The surface that this binder covers on gamma-glutamylcyclotransferase from Leptotrombidium deliense is made mostly of loops, with small contributions from a strand and a helix. It offers aromatic and aliphatic side chains for packing, along with serines, arginines and backbone groups for polar bonds. The binder is a 66-residue minibinder that lays two helices across it.

Target sequence: MYDQKEEQREKQEHFVEYLAYGSNLLSERIKIGNPSAKEPRLGILKGFRLAFQGYSSRWNGGTANIVPEDNSVVLGVVWKIKAEDIAHLDAQEFGYRPITVNVRVDDKIVQCRTYVQIVSGESTKPSLAYKTIMLKGAIEHNMEVDYIESLRQISDNGVNKCALQSLTPIIST

Starting binder: SLEEILKENELTLADIKKLLKKTEKKLKKSKGGDAKKLKEQIKELKKQIKKKIKQIKKIKKEIAKQ

Here is the predicted structure of the unmutated complex.
Amino acid sequence: MYDQKEEQREKQEHFVEYLAYGSNLLSERIKIGNPSAKEPRLGILKGFRLAFQGYSSRWNGGTANIVPEDNSVVLGVVWKIKAEDIAHLDAQEFGYRPITVNVRVDDKIVQCRTYVQIVSGESTKPSLAYKTIMLKGAIEHNMEVDYIESLRQISDNGVNKCALQSLTPIIST
Amino acid sequence: SLEEILKENELTLADIKKLLKKTEKKLKKSKGGDAKKLKEQIKELKKQIKKKIKQIKKIKKEIAKQ
């Protein structure tokens, strides 16, 4: 009992559960700014729908947001992030604010930090580059084929480049 | 490199400054409860801009040490 509590406390004190639903689905992307990200697991967020809104010069288009909507779900990846690195994650999520959500991971509910856009704007097309990173992340984590296909069907603006030059080889393939 | 990180941070700062201007414009046209929500959004955007400016200054100091 004591050993299990001590081990869990040490683990929890050092890591925060972070739900990604956009570009941070992809391991190679999230580790650019968050090298401590580890132990990815599939997560189901009920009561929200995926949307593309706002504008990002980094991505040349709209970026992912989640909007409350009954009977809808968003699939994502739950990452463990060192608690000391949360300020860096917050800074990376510029234009977003943190919220806490309950995510189904396997047969358990996990309380996760995630991010929503500060200003819910009009629907905007993601760039082809942004959509490609999301698709590759969804495939990497073996998301359901129907969800991957729904991402593929999202209309994009055709721009196949982003400001993160290290991602250029990934985007090109 | 620190130079690439700086450039990327400057791009995101420019984006949020544009968003702040649009939101302030929208506030000028708004009434009642919409105005309260817009004021809260503006406050959060200004907070993030201030933090990003500090971050950029720190990166510039690190570049100067190289």
């Amino acid at each position: 009992m004591y050993d299990q509590k001590e081990e869990q406390r040490e683990k929890q004190e050092h890591f925060v559960e972070y739900l990604a639903y956009g570009s941070n689905l992809l391991s190679e992307r999230i580790k650019i700014g968050n090298p401590s990200a580890k132990e990815p697991r599939l997560g189901i967020l009920k009561g929200f729908r995926l949307a593309f809104q706002g504008y990002s010069s980094r991505w040349n288009g709209g970026t992912a947001n989640i909007v409350p909507e009954d009977n809808s779900v968003v699939l994502g990846v739950v990452w463990k992030i060192k608690a000391e690195d949360i300020a860096h994650l917050d800074a990376q999520e510029f234009g977003y604010r943190p919220i806490t959500v309950n995510v189904r991971v396997d047969d358990k509910i996990v309380q996760c930090r995630t991010y929503v856009q500060i200003v819910s704007g009009e629907s905007t097309k993601p760039s082809l580059a942004y959509k490609t990173i999301m698709l590759k992340g969804a495939i990497e984590h073996n998301m359901e084929v129907d969800y991957i296909e729904s991402l593929r069907q999202i209309s994009d603006n055709g721009v196949n480049k982003c400001a993160l030059q290290s991602l250029t080889p990934i985007i090109s393939t | 490199s620190l130079e690439e990180i700086l450039k990327e941070n400057e791009l995101t700062l420019a984006d949020i400054k544009k968003l702040l201007k649009k939101t302030e414009k929208k506030l000028k046209k708004s009434k009642g409860g919409d105005a309260k929500k817009l004021k809260e959004q503006i406050k959060e955007l200004k907070k993030q801009i201030k933090k990003k400016i500090k971050q950029i200054k720190k990166i510039k100091k690190e570049i100067a040490k190289q």

All structures and binding effects described here are computed, and none has been measured. Each mutant is made from the parent, the best design so far, and compared with it. Substitutions are always in the binder.

The first mutant combines L11->Y, Q41->L and Q48->I. In the parent, L11 grazes target S57 and A163. Q41 lies against target I118 and V119 and hydrogen bonds to the I118 backbone, while Q48 rests on target F94 and bonds to the backbone of G95 and Y96. Modelling suggests much poorer binding. Y11 gains contact with target R58, and binder E4 bonds to the target backbone at Q165 and S166. However, L41 and I48 pack without hydrogen bonding, and binder L45 leaves target I118. Stranding polar backbone groups beside hydrocarbon probably outweighs the gains.

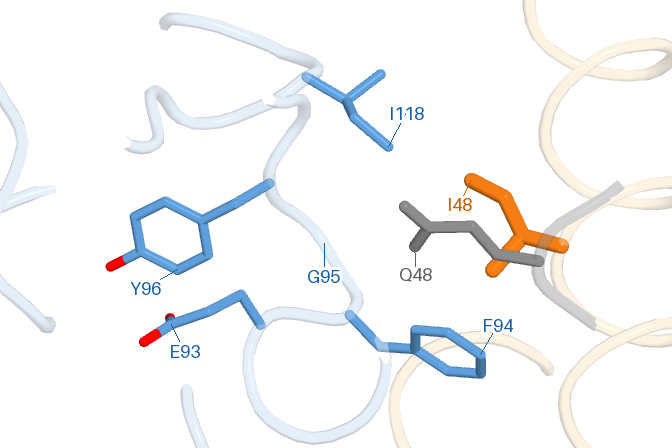
Q48->I near target F94, G95 and Y96, with the old side chain gray, the new one orange and target residues blue. Each close-up shows one of several predicted models, with close polar atoms joined by dashes; some don't hold up in repeat predictions, and the text doesn't count them.

L11->M comes next, with D15->N. L11 only brushes the target, whereas D15 sits against target S56 and S57 and hydrogen bonds to both the side chain and backbone of S57. Predicted binding after the change is, tentatively, much reduced. M11 packs against target S57 and binder T12 bonds to it, but N15 merely skims target Y55. An amide may be a poor replacement for a carboxylate that accepts bonds from this loop.

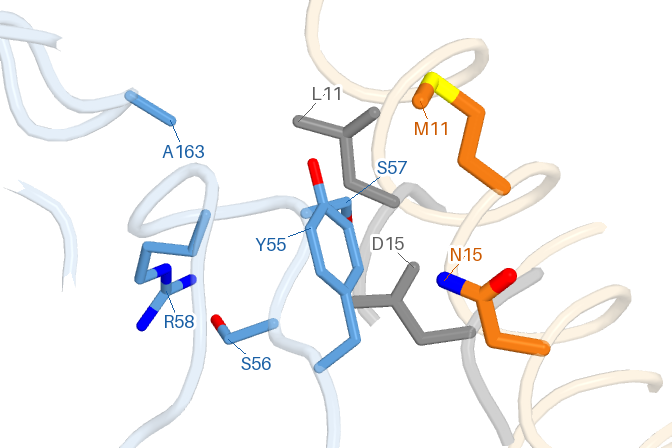
D15->N and L11->M beside target Y55, S57 and A163.

Another mutant carries E8->D, T12->Q and E24->Q. E8 forms a salt bridge with target R58 and lies along R58 and L164, T12 touches target F94, and E24 has no lasting contact. Assuming the binder acquires all three, the complex is expected to be more stable, and this mutant becomes the parent. D8 keeps the salt bridge without the packing, Q12 stays on target F94, and Q24 remains off the interface. The shorter acid may lose less freedom on pairing, though the contacts do not clearly explain the gain.

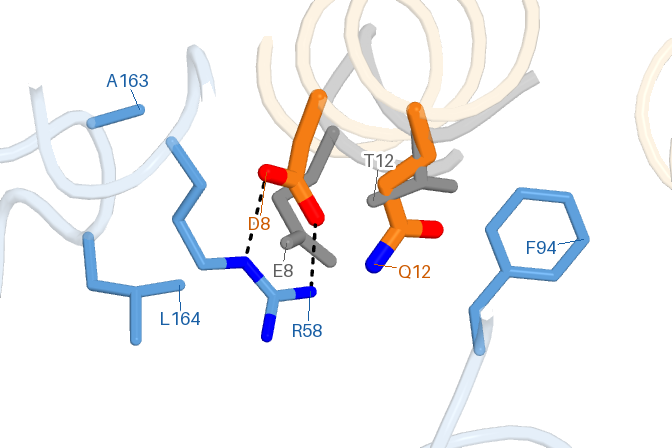
E8->D and T12->Q with target R58, F94 and L164.

D15->Y, I16->V and L19->Q alter first-helix residues that meet the target's serine loop, F94 and V119, respectively. By prediction, this mutant may well bind less tightly than the parent. Y15 trades the bonds to target S57 for packing against G54 and Y55 and a bond to the Y55 backbone. V16 still reaches target F94, but Q19 hardly meets V119. The tyrosine's new contacts apparently fail to repay these losses.

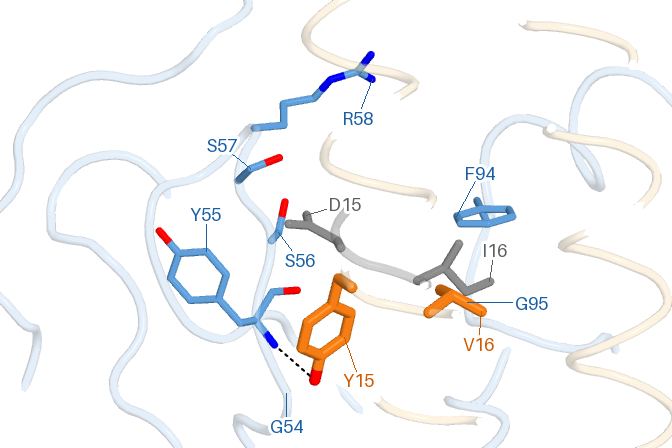
D15->Y and I16->V near target G54, Y55, S57 and F94.

I16->A shortens a side chain resting on target F94, and Q41->I replaces the glutamine bonded to the target I118 backbone. Calculation suggests poorer binding for the pair. A16 still touches F94 and I41 still touches I118, but the hydrogen bond and the contact with target V119 disappear. Either the missing amide or alanine's smaller surface could be responsible.

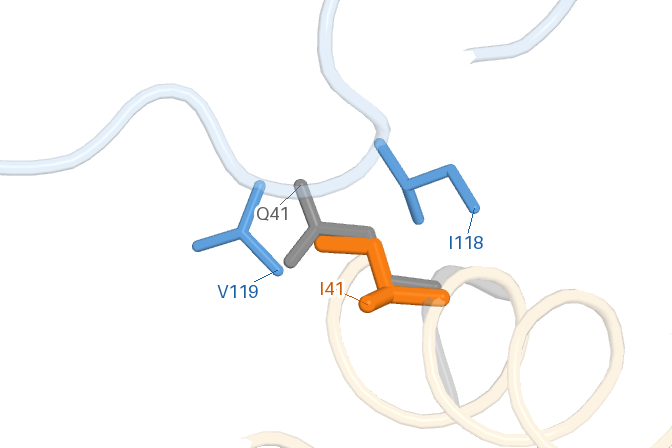
Q41->I beside target I118 and V119.

D15->L and I16->V together change the neighbours of target S57 and F94. The tentative prediction is greatly reduced binding. L15 lies against target Y55 and S57, and V16 keeps its contact with F94. Leucine resembles aspartate in shape, but its side chain cannot hydrogen bond, so the loop probably needs more than filled space.

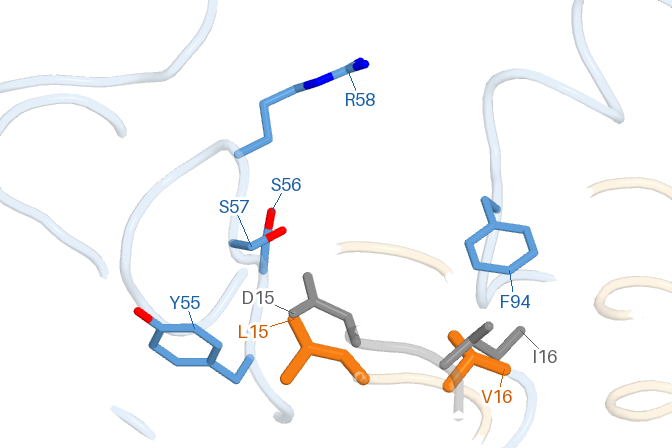
D15->L and I16->V with target Y55, S57 and F94.

L19->I and L45->M affect one leucine on each helix, the first touching target V119 and the second target I118. With both in place, the complex is predicted to be more stable, and the pair is carried forward in a new parent. I19 stays on V119, M45 spans both I118 and V119, and binder D8 now meets target L164. Flexible, nonpolar methionine plausibly fits this hydrophobic patch more fully, although either substitution may contribute.

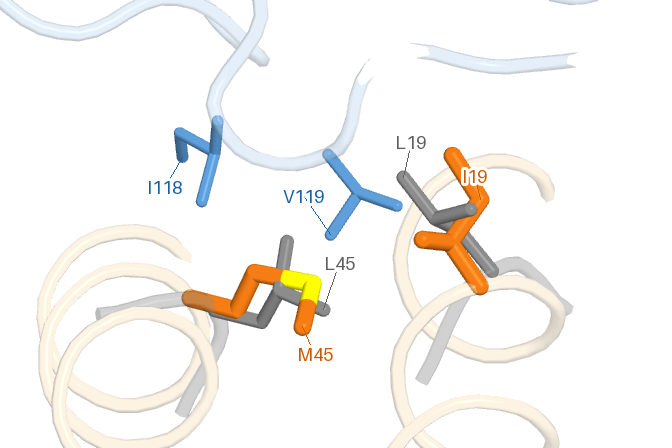
L45->M and L19->I at target I118 and V119.

The next mutant joins L13->N, I19->M and E44->K. L13 grazes target F94, I19 covers target V119, and E44 leans on target I118. As modelled, it may well bind less tightly than the parent. Each new side chain keeps the old contact and K44 adds target R97, while binder D8 slips off target L164. Lysine beside arginine may incur repulsion, and asparagine favors a helix less than leucine does.

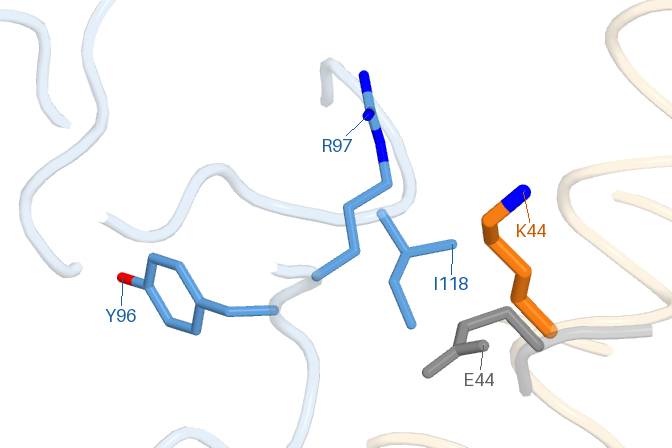
E44->K near target R97 and I118.

E44->V and K52->A shorten charged residues that lie on target I118 and F94, respectively. Evaluating the model suggests poorer binding. Both contacts persist and binder Q12 gains target R58, but binder I16 and Q48 no longer rest against F94. The long side chains may help seat the helices around that ring, since even charged residues can pack through their carbon stems.

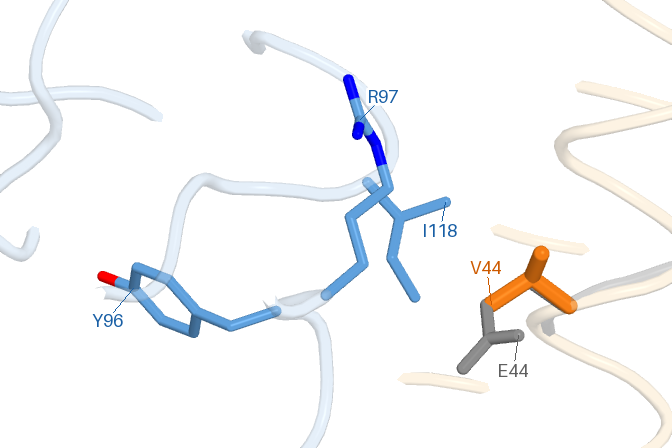
E44->V beside target Y96, R97 and I118.

E4->F, I16->V and K39->R come together. E4 touches target Q165, I16 touches target F94, and K39 has no regular partner on the target. Computed binding afterward is, tentatively, about unchanged, and the parent is retained. F4 and V16 keep the same partners and R39 stays clear, although binder D8 loses target L164. Barring effects that cancel, valine seems tolerable at position 16, which points to the accompanying substitutions in the earlier V16 mutants.

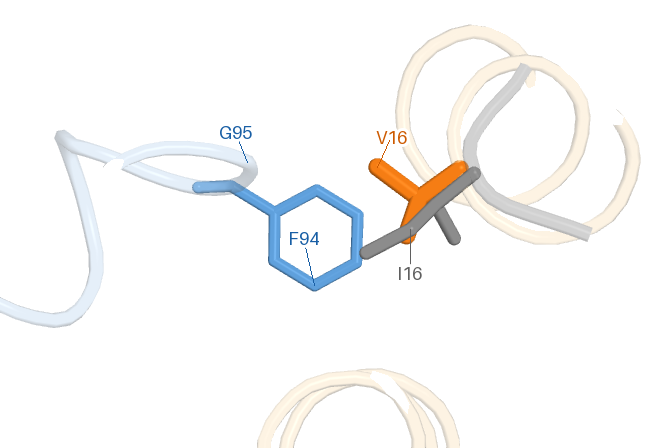
I16->V next to target F94 and G95.

M45->I changes the residue spanning target I118 and V119, while Q48->Y changes the one bonded to target G95 and Y96. Assuming both are made, the modelled complex will be far less stable. I45 reaches only V119. Y48 contacts target F94 and I118 and keeps the Y96 bond, but loses G95. Binder E44 gains a salt bridge to target R97, yet binder Q41 loses its backbone bond, and E4 and D8 lose packing. The bulky ring or branched isoleucine may shift the whole binder.

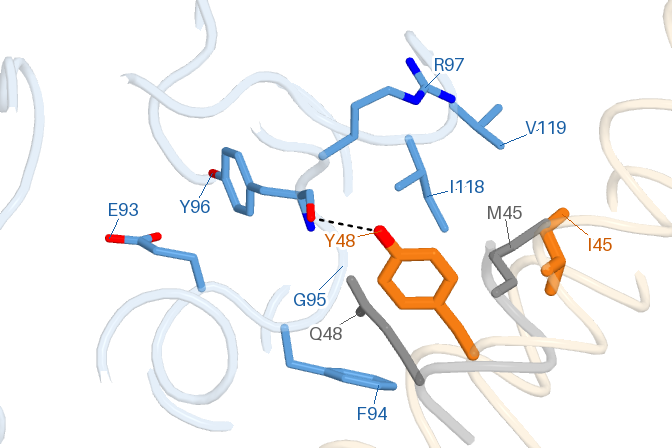
Q48->Y and M45->I among target F94, G95, Y96, I118 and V119.

D8->V, D15->S and Q41->N replace the polar partners of target R58, S57 and the I118 backbone. This mutant is predicted to bind far less tightly than the parent. It settles into no reliable placement, so its contacts cannot be read. Valine cannot form a salt bridge, and serine and asparagine may fall short of the old hydrogen bonds.

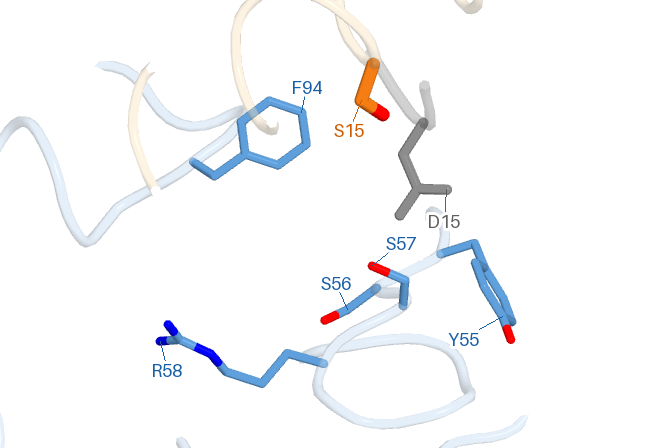
D15->S near target S56, S57 and R58.

E4->F, at the contact with target Q165, now accompanies Q41->I and Q48->N, at the glutamines bonded to the target backbone. Computation suggests much poorer binding. The binder's position is too uncertain to assign contacts. Because F4 seemed tolerable earlier, the likelier causes are removing one amide and shortening the reach of the other.

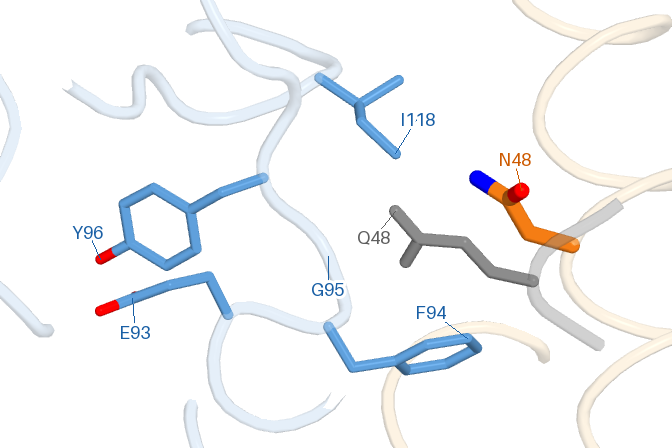
Q48->N with target F94, G95 and Y96.

M45->Q and K52->L alter the methionine over target I118 and V119 and the lysine on target F94. Binding is tentatively predicted to fall sharply. Q45 only brushes V119, while L52 stays on F94. Binder I16 leaves that ring and Q41 loses its hydrogen bond, although binder E4 gains backbone bonds to target Q165 and S166. A polar amide at position 45 probably suits the aliphatic patch poorly.

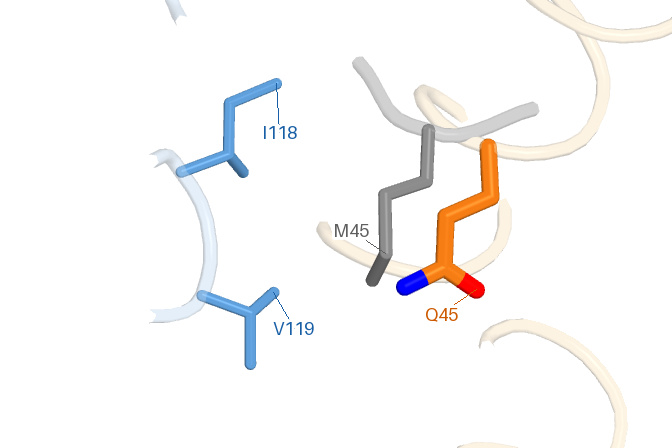
M45->Q at target I118 and V119.

D15->E lengthens the acid bonded to target S57, and M45->K puts a charge on the residue covering target I118 and V119. Should the binder acquire both, the complex is expected to be much less stable. No dependable arrangement emerges. Glutamate may overreach the serine loop, and lysine would be costly to bury, but the two effects cannot be separated.

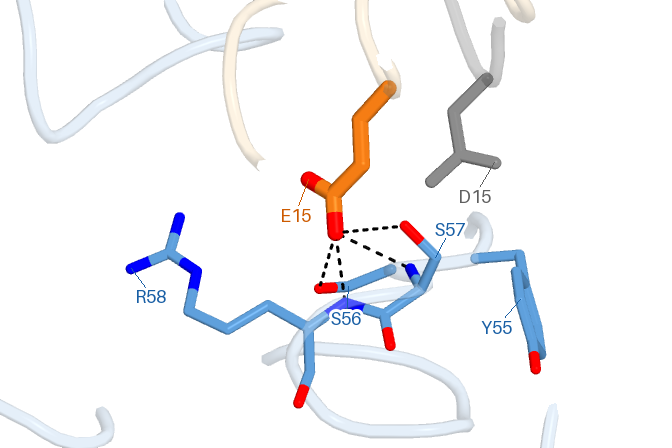
D15->E beside target S56, S57 and R58.

Q12->L is paired with D15->N, at residues that meet target F94 and S57, respectively. On the computed evidence, this mutant may well bind far more weakly than the parent. Its position on the target is unresolved. Both mutants containing N15 fare badly, which casts suspicion on the loss of aspartate without isolating it.

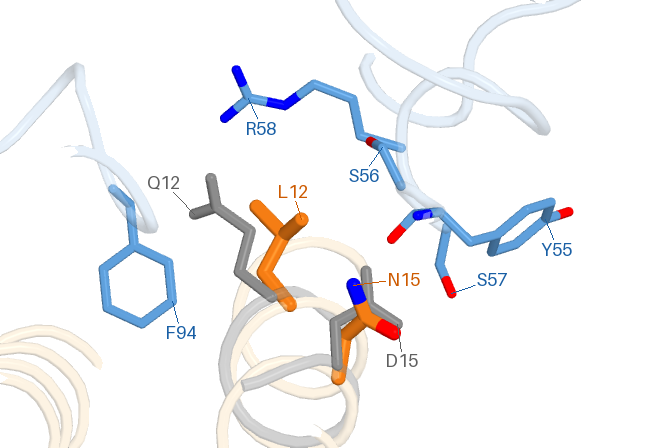
D15->N and Q12->L, overlaid on the parent's pose, near target S57 and F94.

I5->Q and D34->E change residues without persistent target contacts, and Q48->R changes the glutamine that meets target F94, G95 and Y96. Modelling the three suggests much poorer binding. Q5 and E34 stay off the interface. R48 bonds to the target backbone at F94 and Y96, losing G95, and packs against F94 and I118, while binder Q41 and M45 lose their packing with I118. Like tyrosine, arginine probably crowds its neighbours.

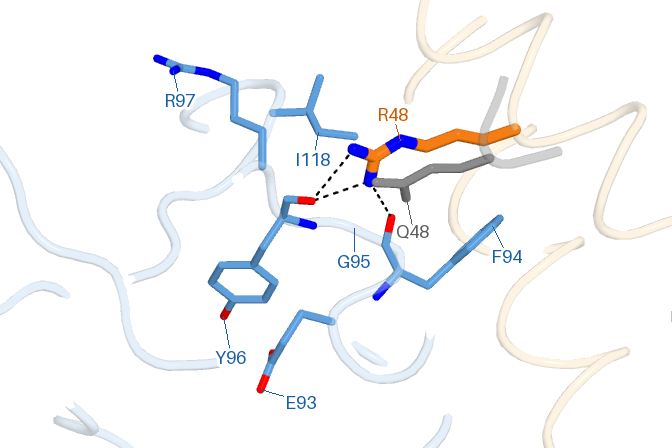
Q48->R among target F94, G95, Y96 and I118.

The best design overall carries E8->D, T12->Q, L19->I, E24->Q and L45->M. It is predicted to bind far better than the starting binder, and its interface is modelled with confidence.

Final binder: SLEEILKDNELQLADIKKILKKTQKKLKKSKGGDAKKLKEQIKEMKKQIKKKIKQIKKIKKEIAKQ

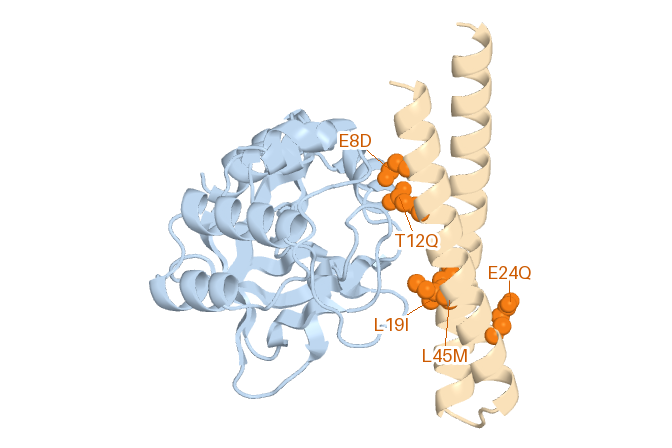
The whole final complex, with the target pale blue, the binder pale orange and side chains that differ from the start as orange spheres.

The predictions favor a binder that meets this target's loops with polar side chains of well-matched length. On the first helix, these are D15, hydrogen bonded to target S57, and an acid at position 8, paired with target R58. On the second, they are Q41, bonded to the target I118 backbone, and Q48, bonded to the target backbone at G95 and Y96. Every mutant that replaces D15, Q41 or Q48 is predicted to bind worse, although each also carries other substitutions.

Around these bonds, the models favor nonpolar cover for target I118 and V119, supplied by binder M45 and I19, with E44 alongside I118. Target F94 is surrounded by binder Q12, I16, Q48 and K52, and valine appears acceptable at position 16. The predictions argue against trading hydrogen bonds for hydrocarbon contact, putting polar residues at positions 19 or 45, enlarging position 48, or shortening E44 and K52 together.